Mutating a nanobody against a LysM peptidoglycan-binding protein

The target was a Bacillota protein annotated as "Peptidoglycan-binding domain 1:Peptidoglycan-binding LysM", possibly just one domain of it.

Target sequence: MTCPKGTISYQIKPGDTFYSLARKFNTTAEAIASVNTGVNPNNLKPGDLICIPIRRSVVSCPPANRYVIKAGDTFSKLAGKYHLSTASLISLNPGVDPTNLRIGQMICLPVKRRRRSH

Starting nanobody, numbered sequentially like the target: QVQLVESGGGSVQAGGSLRLSCAASGNTSSIKIMGWFRQGPGKEREGVASISRKYGILYYTDSVKGRFTISQDNAKNTIYLQMNSLKPEDTAMYFCAGVDSYTTEPLNPGDYAYWGRGTQVTVSS

Co-folded model of the target and the binder:
């Protein structure tokens, strides 16, 4: 009924699978299964509530730093664009496989604050 | 040091059934996900079905949903593919594959490290 700390409540929609939810929330299908022991992962019912584990980096990622993966993106290209190392991007996005990015996957990209000129 | 050996392929008429088996041997305790892939003549290898070994989480490509069932017997380090209502377009070399890490794209062949040699399935009209 109430989701534990480190998870959020999510209502199943038509077409959802633990794999599609894992991509959306930067976790694994197995992590979702581990916190929803009363749910059959192979027969999700739209309208049912489940708990989804969320990573601290995703929760703490400011909206301005949230980036949705587009076709052709790689961590190497994004790191270059934002003046980061690939290793820094990997550490900010635990559980995201940099060799297997999916379109629609959300990641955290640190963006330096713009200072106003005075 | 992981070996995957498929069996159970053959020829059947459309509407028929086959059951494939894939036995894993060697250092199999590290394998997290196993799956079935297929390659038809002149086509790229595509994912068919996968199973996450610890939680039994299944995933199927759309064209086989309701017709194919993946299952496992972890005591025998074996996965199965029950193929019902076979169609000529299911004709392909079927490969067993495995990987030591979790993935959010369990039907992407590029995510898999271990591969069997394949077993032929031929479905005639």
């Amino acid at each position: 009924m109430t989701c534990p700390k480190g998870t959020i409540s999510y209502q199943i929609k038509p077409g959802d699978t633990f794999y599609s939810l894992a991509r959306k929330f930067n976790t694994t299908a197995e992590a979702i299964a581990s916190v929803n022991t009363g749910v059959n992962p192979n027969n999700l019912k739209p309208g049912d509530l489940i708990c989804i584990p969320i990573r601290r980096s995703v929760v703490s990622c400011p909206p301005a730093n949230r980036y949705v993966i587009k076709a052709g993106d790689t961590f190497s290209k994004l790191a270059g664009k934002y003046h980061l190392s690939t290793a820094s991007l990997i550490s900010l996005n635990p559980g995201v496989d940099p060799t297997n990015l999916r379109i629609g996957q959300m990641i955290c990209l640190p963006v330096k604050r713009r200072r106003r000129s005075h | 040091q992981v070996q995957l050996v498929e069996s159970g392929g053959g020829s059947v008429q459309a509407g028929g059934s086959l059951r494939l088996s894939c036995a894993a041997s060697g250092n199999t305790s590290s394998i997290k996900i196993m799956g079935w892939f297929r390659q038809g003549p002149g086509k790229e290898r595509e994912g068919v079905a996968s199973i996450s070994r610890k939680y039994g989480i299944l995933y199927y490509t759309d064209s086989v949903k309701g017709r194919f069932t993946i299952s496992q017997d972890n005591a025998k380090n074996t996965i199965y593919l029950q193929m019902n209502s076979l169609k000529p377009e299911d004709t392909a070399m079927y490969f067993c594959a495995g990987v030591d890490s979790y993935t959010t794209e369990p039907l992407n062949p590029g995510d898999y490290a271990y591969w069997g040699r394949g077993t032929q399935v031929t479905v005639s009209s």

All structures and binding outcomes here were computational predictions, and none was measured.

Trial 1. The starting nanobody, the first template, received S52G and Y55N in CDR2 and Y102W in CDR3. The variant was expected to be a much weaker binder. All three original residues had touched the target's E30: S52 hydrogen-bonded to it, Y55 also lay against A33 and S34, and Y102 also met T28. The variant could not be placed reliably, and no single mutation could be blamed.

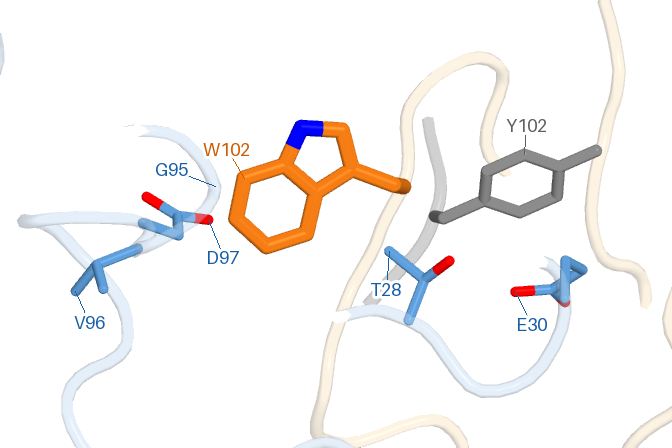
Y102W near target T28 and E30, with the variant overlaid on the earlier pose, the old side chain gray, the new one orange and target residues blue. Throughout, dashed lines are the polar contacts of just the one model drawn; the text follows the consensus of the predictions, so the two can differ.

Trial 2. With I57L in CDR2, computed binding went down. I57 had nestled among the target's Y19, A29, E30 and P41, whereas the leucine variant's position was uncertain. Leucine is just as large and similarly hydrophobic but branches farther from the backbone, so shape probably mattered here.

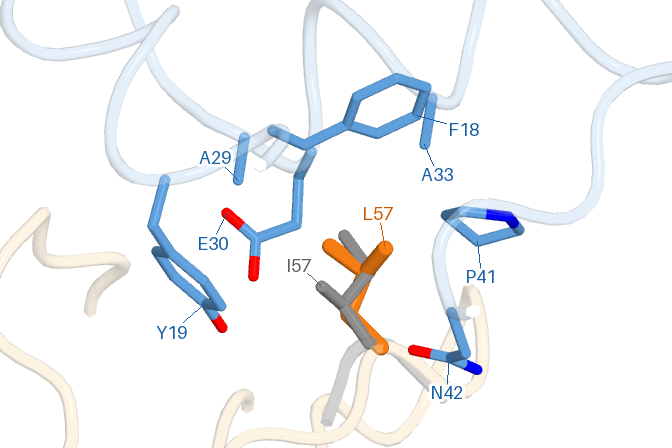
I57L among target F18, Y19, A29, E30 and P41.

Trial 3. Y55L was predicted to be deleterious. The tyrosine had covered E30, A33 and S34 on a target helix. No dependable pose emerged for the variant, but a broad aromatic ring plausibly suited that surface better than a shorter, branched side chain.

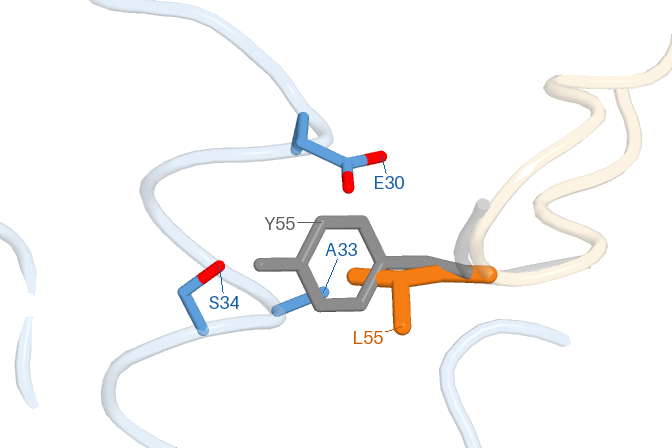
Y55L beside target E30, A33 and S34.

Trial 4. S52V sent computed binding sharply down. Valine had no hydroxyl to replace the serine's hydrogen bond to target E30, and it would have put a nonpolar group beside a carboxylate. This explanation remained an inference, since the modelled complex was unreliable.

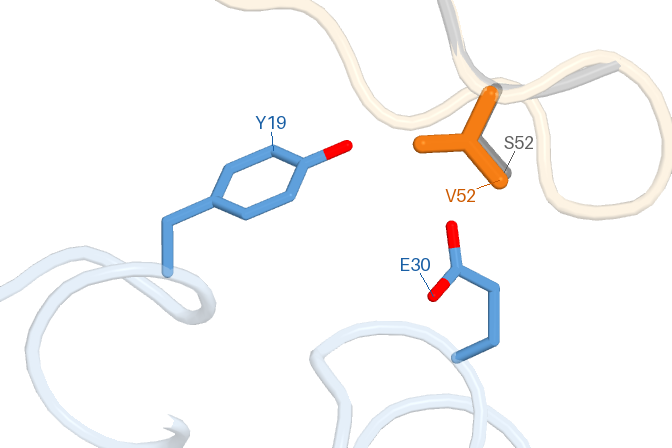
S52V near target Y19 and E30, with the variant overlaid on the earlier pose.

Trial 5. T104N, in CDR3, was predicted to be beneficial. Like threonine, asparagine rested against the target's A22 and R23 and kept a backbone hydrogen bond to R23. It also formed a hydrogen bond to the backbone of target T27, probably because its amide reached farther than the threonine hydroxyl. This variant became the template.

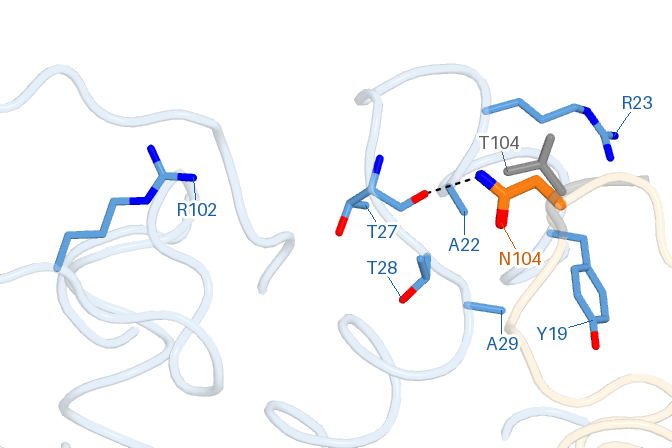
T104N with target A22, R23, T27, T28 and A29.

Trial 6. With G56A in CDR2, computed binding went up. Both residues made the same backbone hydrogen bond to target N42, so the contacts did not explain the gain. Alanine allows fewer backbone conformations than glycine and may have steadied the loop. The mutation was carried forward alongside T104N.

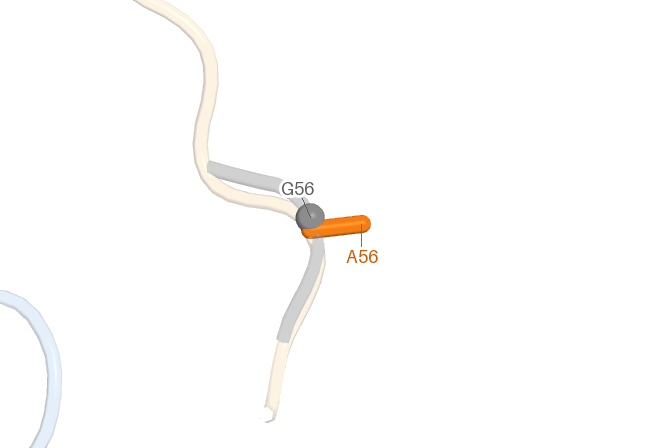
G56A, with no target residue close enough to be drawn.

Trial 7. A variant combining S52I, Y102S and E105T was expected to be a weaker binder. I52 touched target Y19 and E30 but lacked serine's hydrogen bond, while S102 stayed against T28 and made its own hydrogen bond to E30. In CDR3, T105 gave up the glutamate's salt bridge to target R23, and elsewhere the binder's I57 lost touch with E30. Losing the charge pair was a plausible cost, though it was not tested alone.

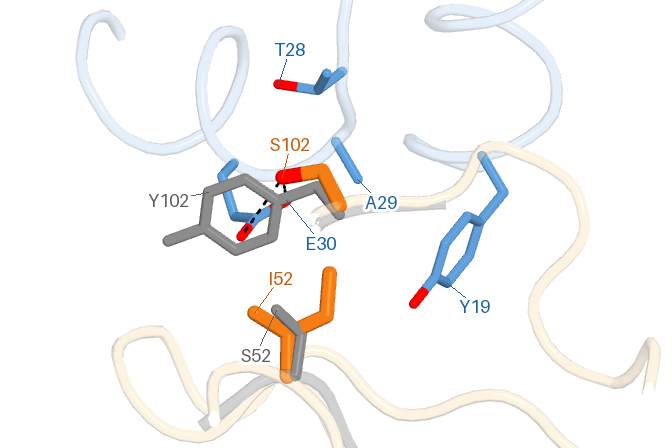
S52I and Y102S near target Y19, T28, A29 and E30.

Trial 8. Together, S52G, Y55N and A56I were predicted to be strongly deleterious. G52 made no lasting contact, N55 hydrogen-bonded to target E30 and touched A33 but no longer reached S34, and I56 kept the backbone bond to N42. The binder's K54 gained a salt bridge to E30, while I57 lost contact with that residue. The new polar interactions apparently did not offset the losses.

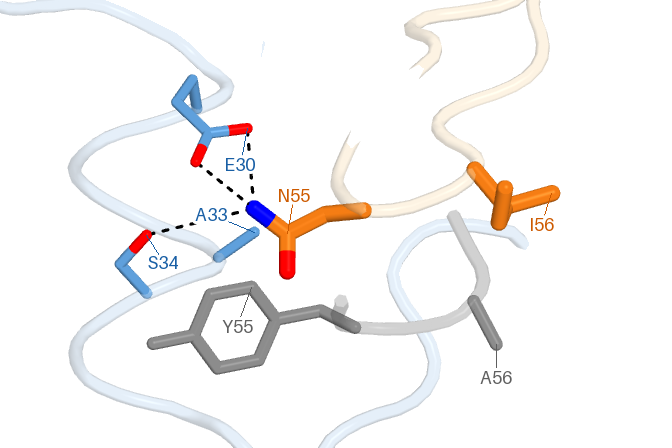
Y55N and A56I, with target E30, A33 and S34.

Trial 9. After I57T, L58V and N104S, computed binding went down steeply. The mutations altered I57's hydrophobic fit, L58's contact with target N42 and the amide through which N104 had reached the T27 backbone. Each replacement was smaller and might have left a gap, but without a trustworthy pose the damage could not be located.

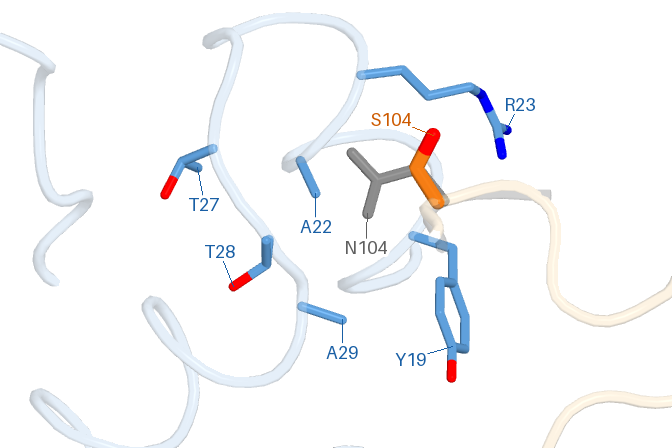
N104S near target A22, R23, T27 and A29, with the variant overlaid on the earlier pose.

Trial 10. The CDR2 mutations K54R, L58T and Y59A gave a variant that was expected to be a stronger binder. R54 leaned against target E30, where lysine had made no persistent contact. T58 kept leucine's contacts with N42, including the backbone hydrogen bond, and added a side-chain hydrogen bond, while A59 still touched Y19. Elsewhere, the binder's I57 traded E30 for F18, E105 settled against R23, and S52 lost its hydrogen bond to E30. A hydroxyl beside an amide and a positive charge beside a carboxylate both made chemical sense, but their contributions could not be separated. All three mutations entered the template.

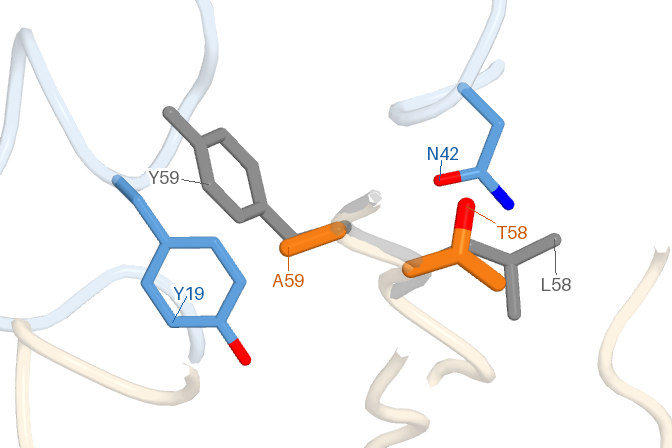
L58T and Y59A near target Y19 and N42, with the old binder overlaid on the new pose.

Trial 11. Y102N was predicted to be neutral. Asparagine touched the target's T28 and E30 just as tyrosine had, suggesting that this position did not need an aromatic ring. The template kept Y102.

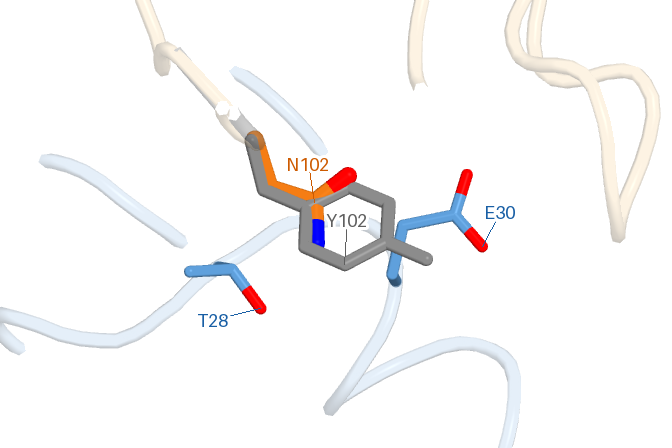
Y102N beside target T28 and E30.

Trial 12. I57L, now made in the updated template, was predicted to be deleterious. Leucine retained contact with the target's Y19, A29 and P41 but missed F18, which isoleucine had reached. Together with trial 2, this suggested that isoleucine's branching fitted this hydrophobic patch better.

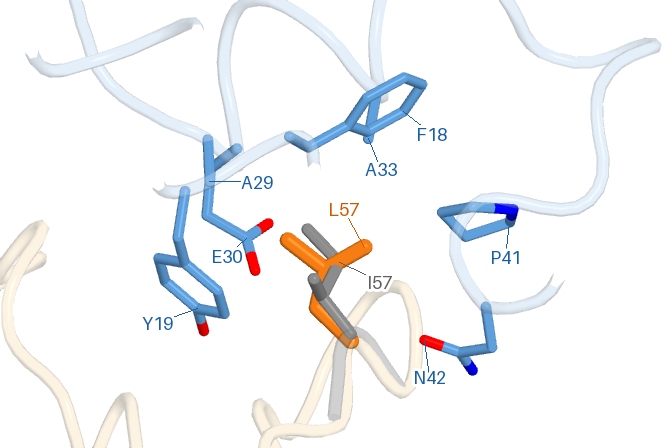
I57L among target F18, Y19, A29 and P41.

Trial 13. The T58P variant was expected to be a far weaker binder. Proline lay against target P41 and N42 but, having neither a backbone NH nor a hydroxyl, lost threonine's hydrogen bonds to N42. The binder's A56 also lost its bond to N42, Y102 left T28, and N104 left A22, although I57 gained A33. Disrupting the attachment to N42 seemed to have shifted both loops.

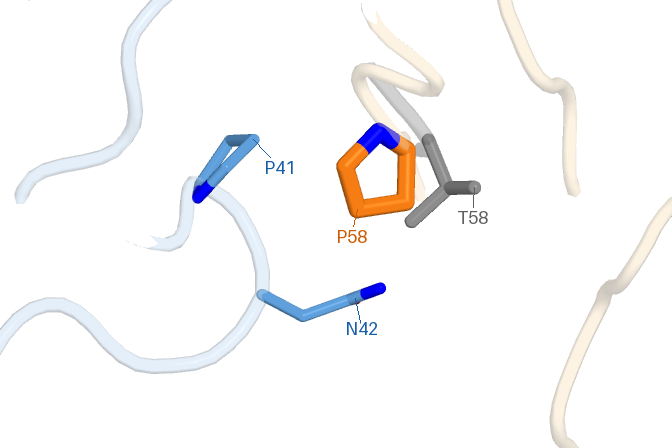
T58P beside target P41 and N42.

Trial 14. Computed binding went down with Y55T. Threonine hydrogen-bonded to target E30, and the binder's S52 regained its own bond to that residue. However, tyrosine's contacts with A33 and S34 disappeared, and I57 slipped away from F18. Covering the helix appeared to be worth more than extra hydrogen bonds to E30.

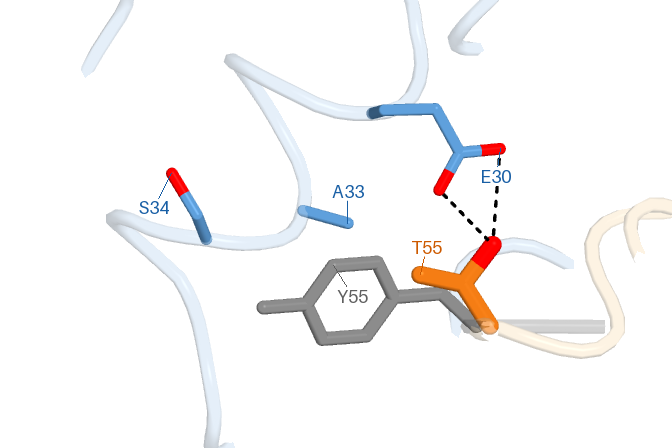
Y55T beside target E30, A33 and S34.

Trial 15. S52Q was predicted to be deleterious. In this template serine only grazed target Y19, and glutamine merely brushed Y19 and E30, so the contacts offered little explanation. Since S52 no longer bonded to E30, that bond could not be its whole value. Its small size and polarity may have suited the local structure of the loop.

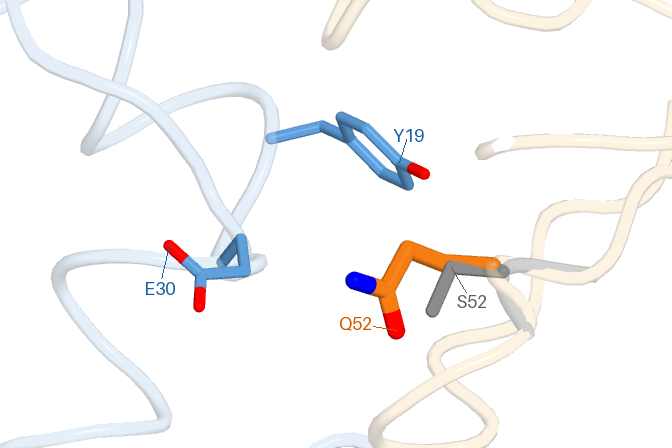
S52Q near target Y19 and E30.

Trial 16. With Y55F, A56P and N104G combined, computed binding went down markedly. F55 preserved the contacts with target E30, A33 and S34, and P56 kept the backbone bond to N42. G104 retained only its backbone bond to R23, losing close contact with A22 and R23 and the hydrogen bonds that N104 made in this template to the T27 and A29 backbone. The binder's I57 also exchanged F18 for E30. Removing the asparagine was the most visible loss, but the other mutations could have contributed.

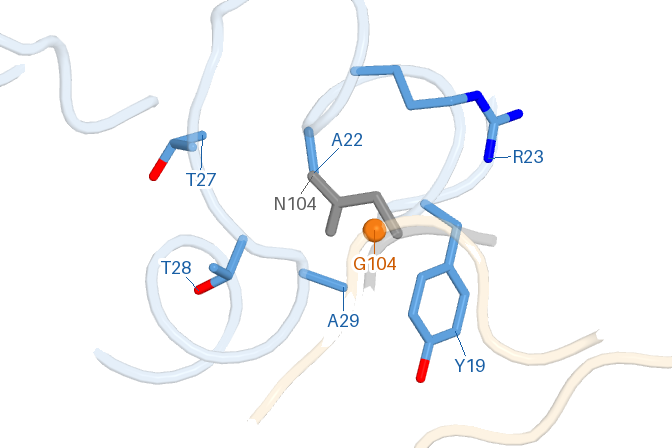
N104G with target A22, R23, T27 and A29.

Trial 17. I33V, in CDR1, yielded what was expected to be a weaker binder. Isoleucine had only just reached target Y19, and the shorter valine made no lasting contact. The binder's I57 also shifted from F18 to E30, and Y102 lost T28. I33 may therefore have helped to support the other loops despite its own marginal contact.

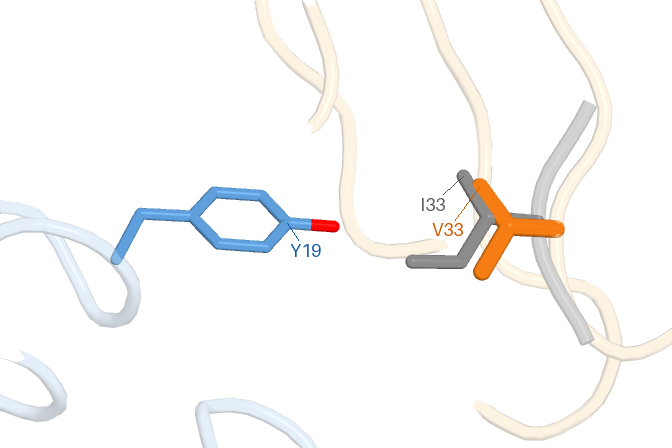
I33V near target Y19.

The best design was the template from trial 10, carrying K54R, G56A, L58T, Y59A and T104N. It was expected to be a much stronger binder than the starting nanobody, and its interface was modelled with confidence.

Final sequence: QVQLVESGGGSVQAGGSLRLSCAASGNTSSIKIMGWFRQGPGKEREGVASISRRYAITAYTDSVKGRFTISQDNAKNTIYLQMNSLKPEDTAMYFCAGVDSYTNEPLNPGDYAYWGRGTQVTVSS

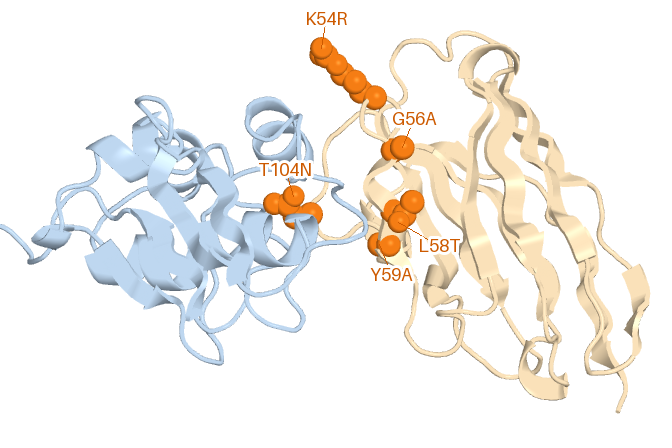
The final complex, with the target pale blue, the binder pale orange and the side chains that differ from the start shown as orange spheres.

Overall, the predictions favored a binder that gripped this target through CDR2 and CDR3. In CDR2, they favored isoleucine at 57 against the target's F18, Y19, A29 and P41, and a broad ring at 55 across E30, A33 and S34. Target N42 was held by the backbone at 56 and 58, with alanine preferred to glycine at 56. Threonine at 58, arginine at 54 beside E30 and alanine at 59 beside Y19 were supported only as a group.

In CDR3, the predictions favored asparagine at 104, whose amide could reach the target backbone at T27 and A29. E105 paired with target R23 and P106 rested on Y19, although neither was mutated alone. Position 102 accepted tyrosine or asparagine against T28 and E30.

The predictions argued against proline at 58, leucine at 57, smaller nonaromatic residues at 55, and replacing S52 or shortening I33, even though those last two made little direct contact in the final design. New hydrogen bonds to target E30 did not rescue variants that had given up contacts elsewhere.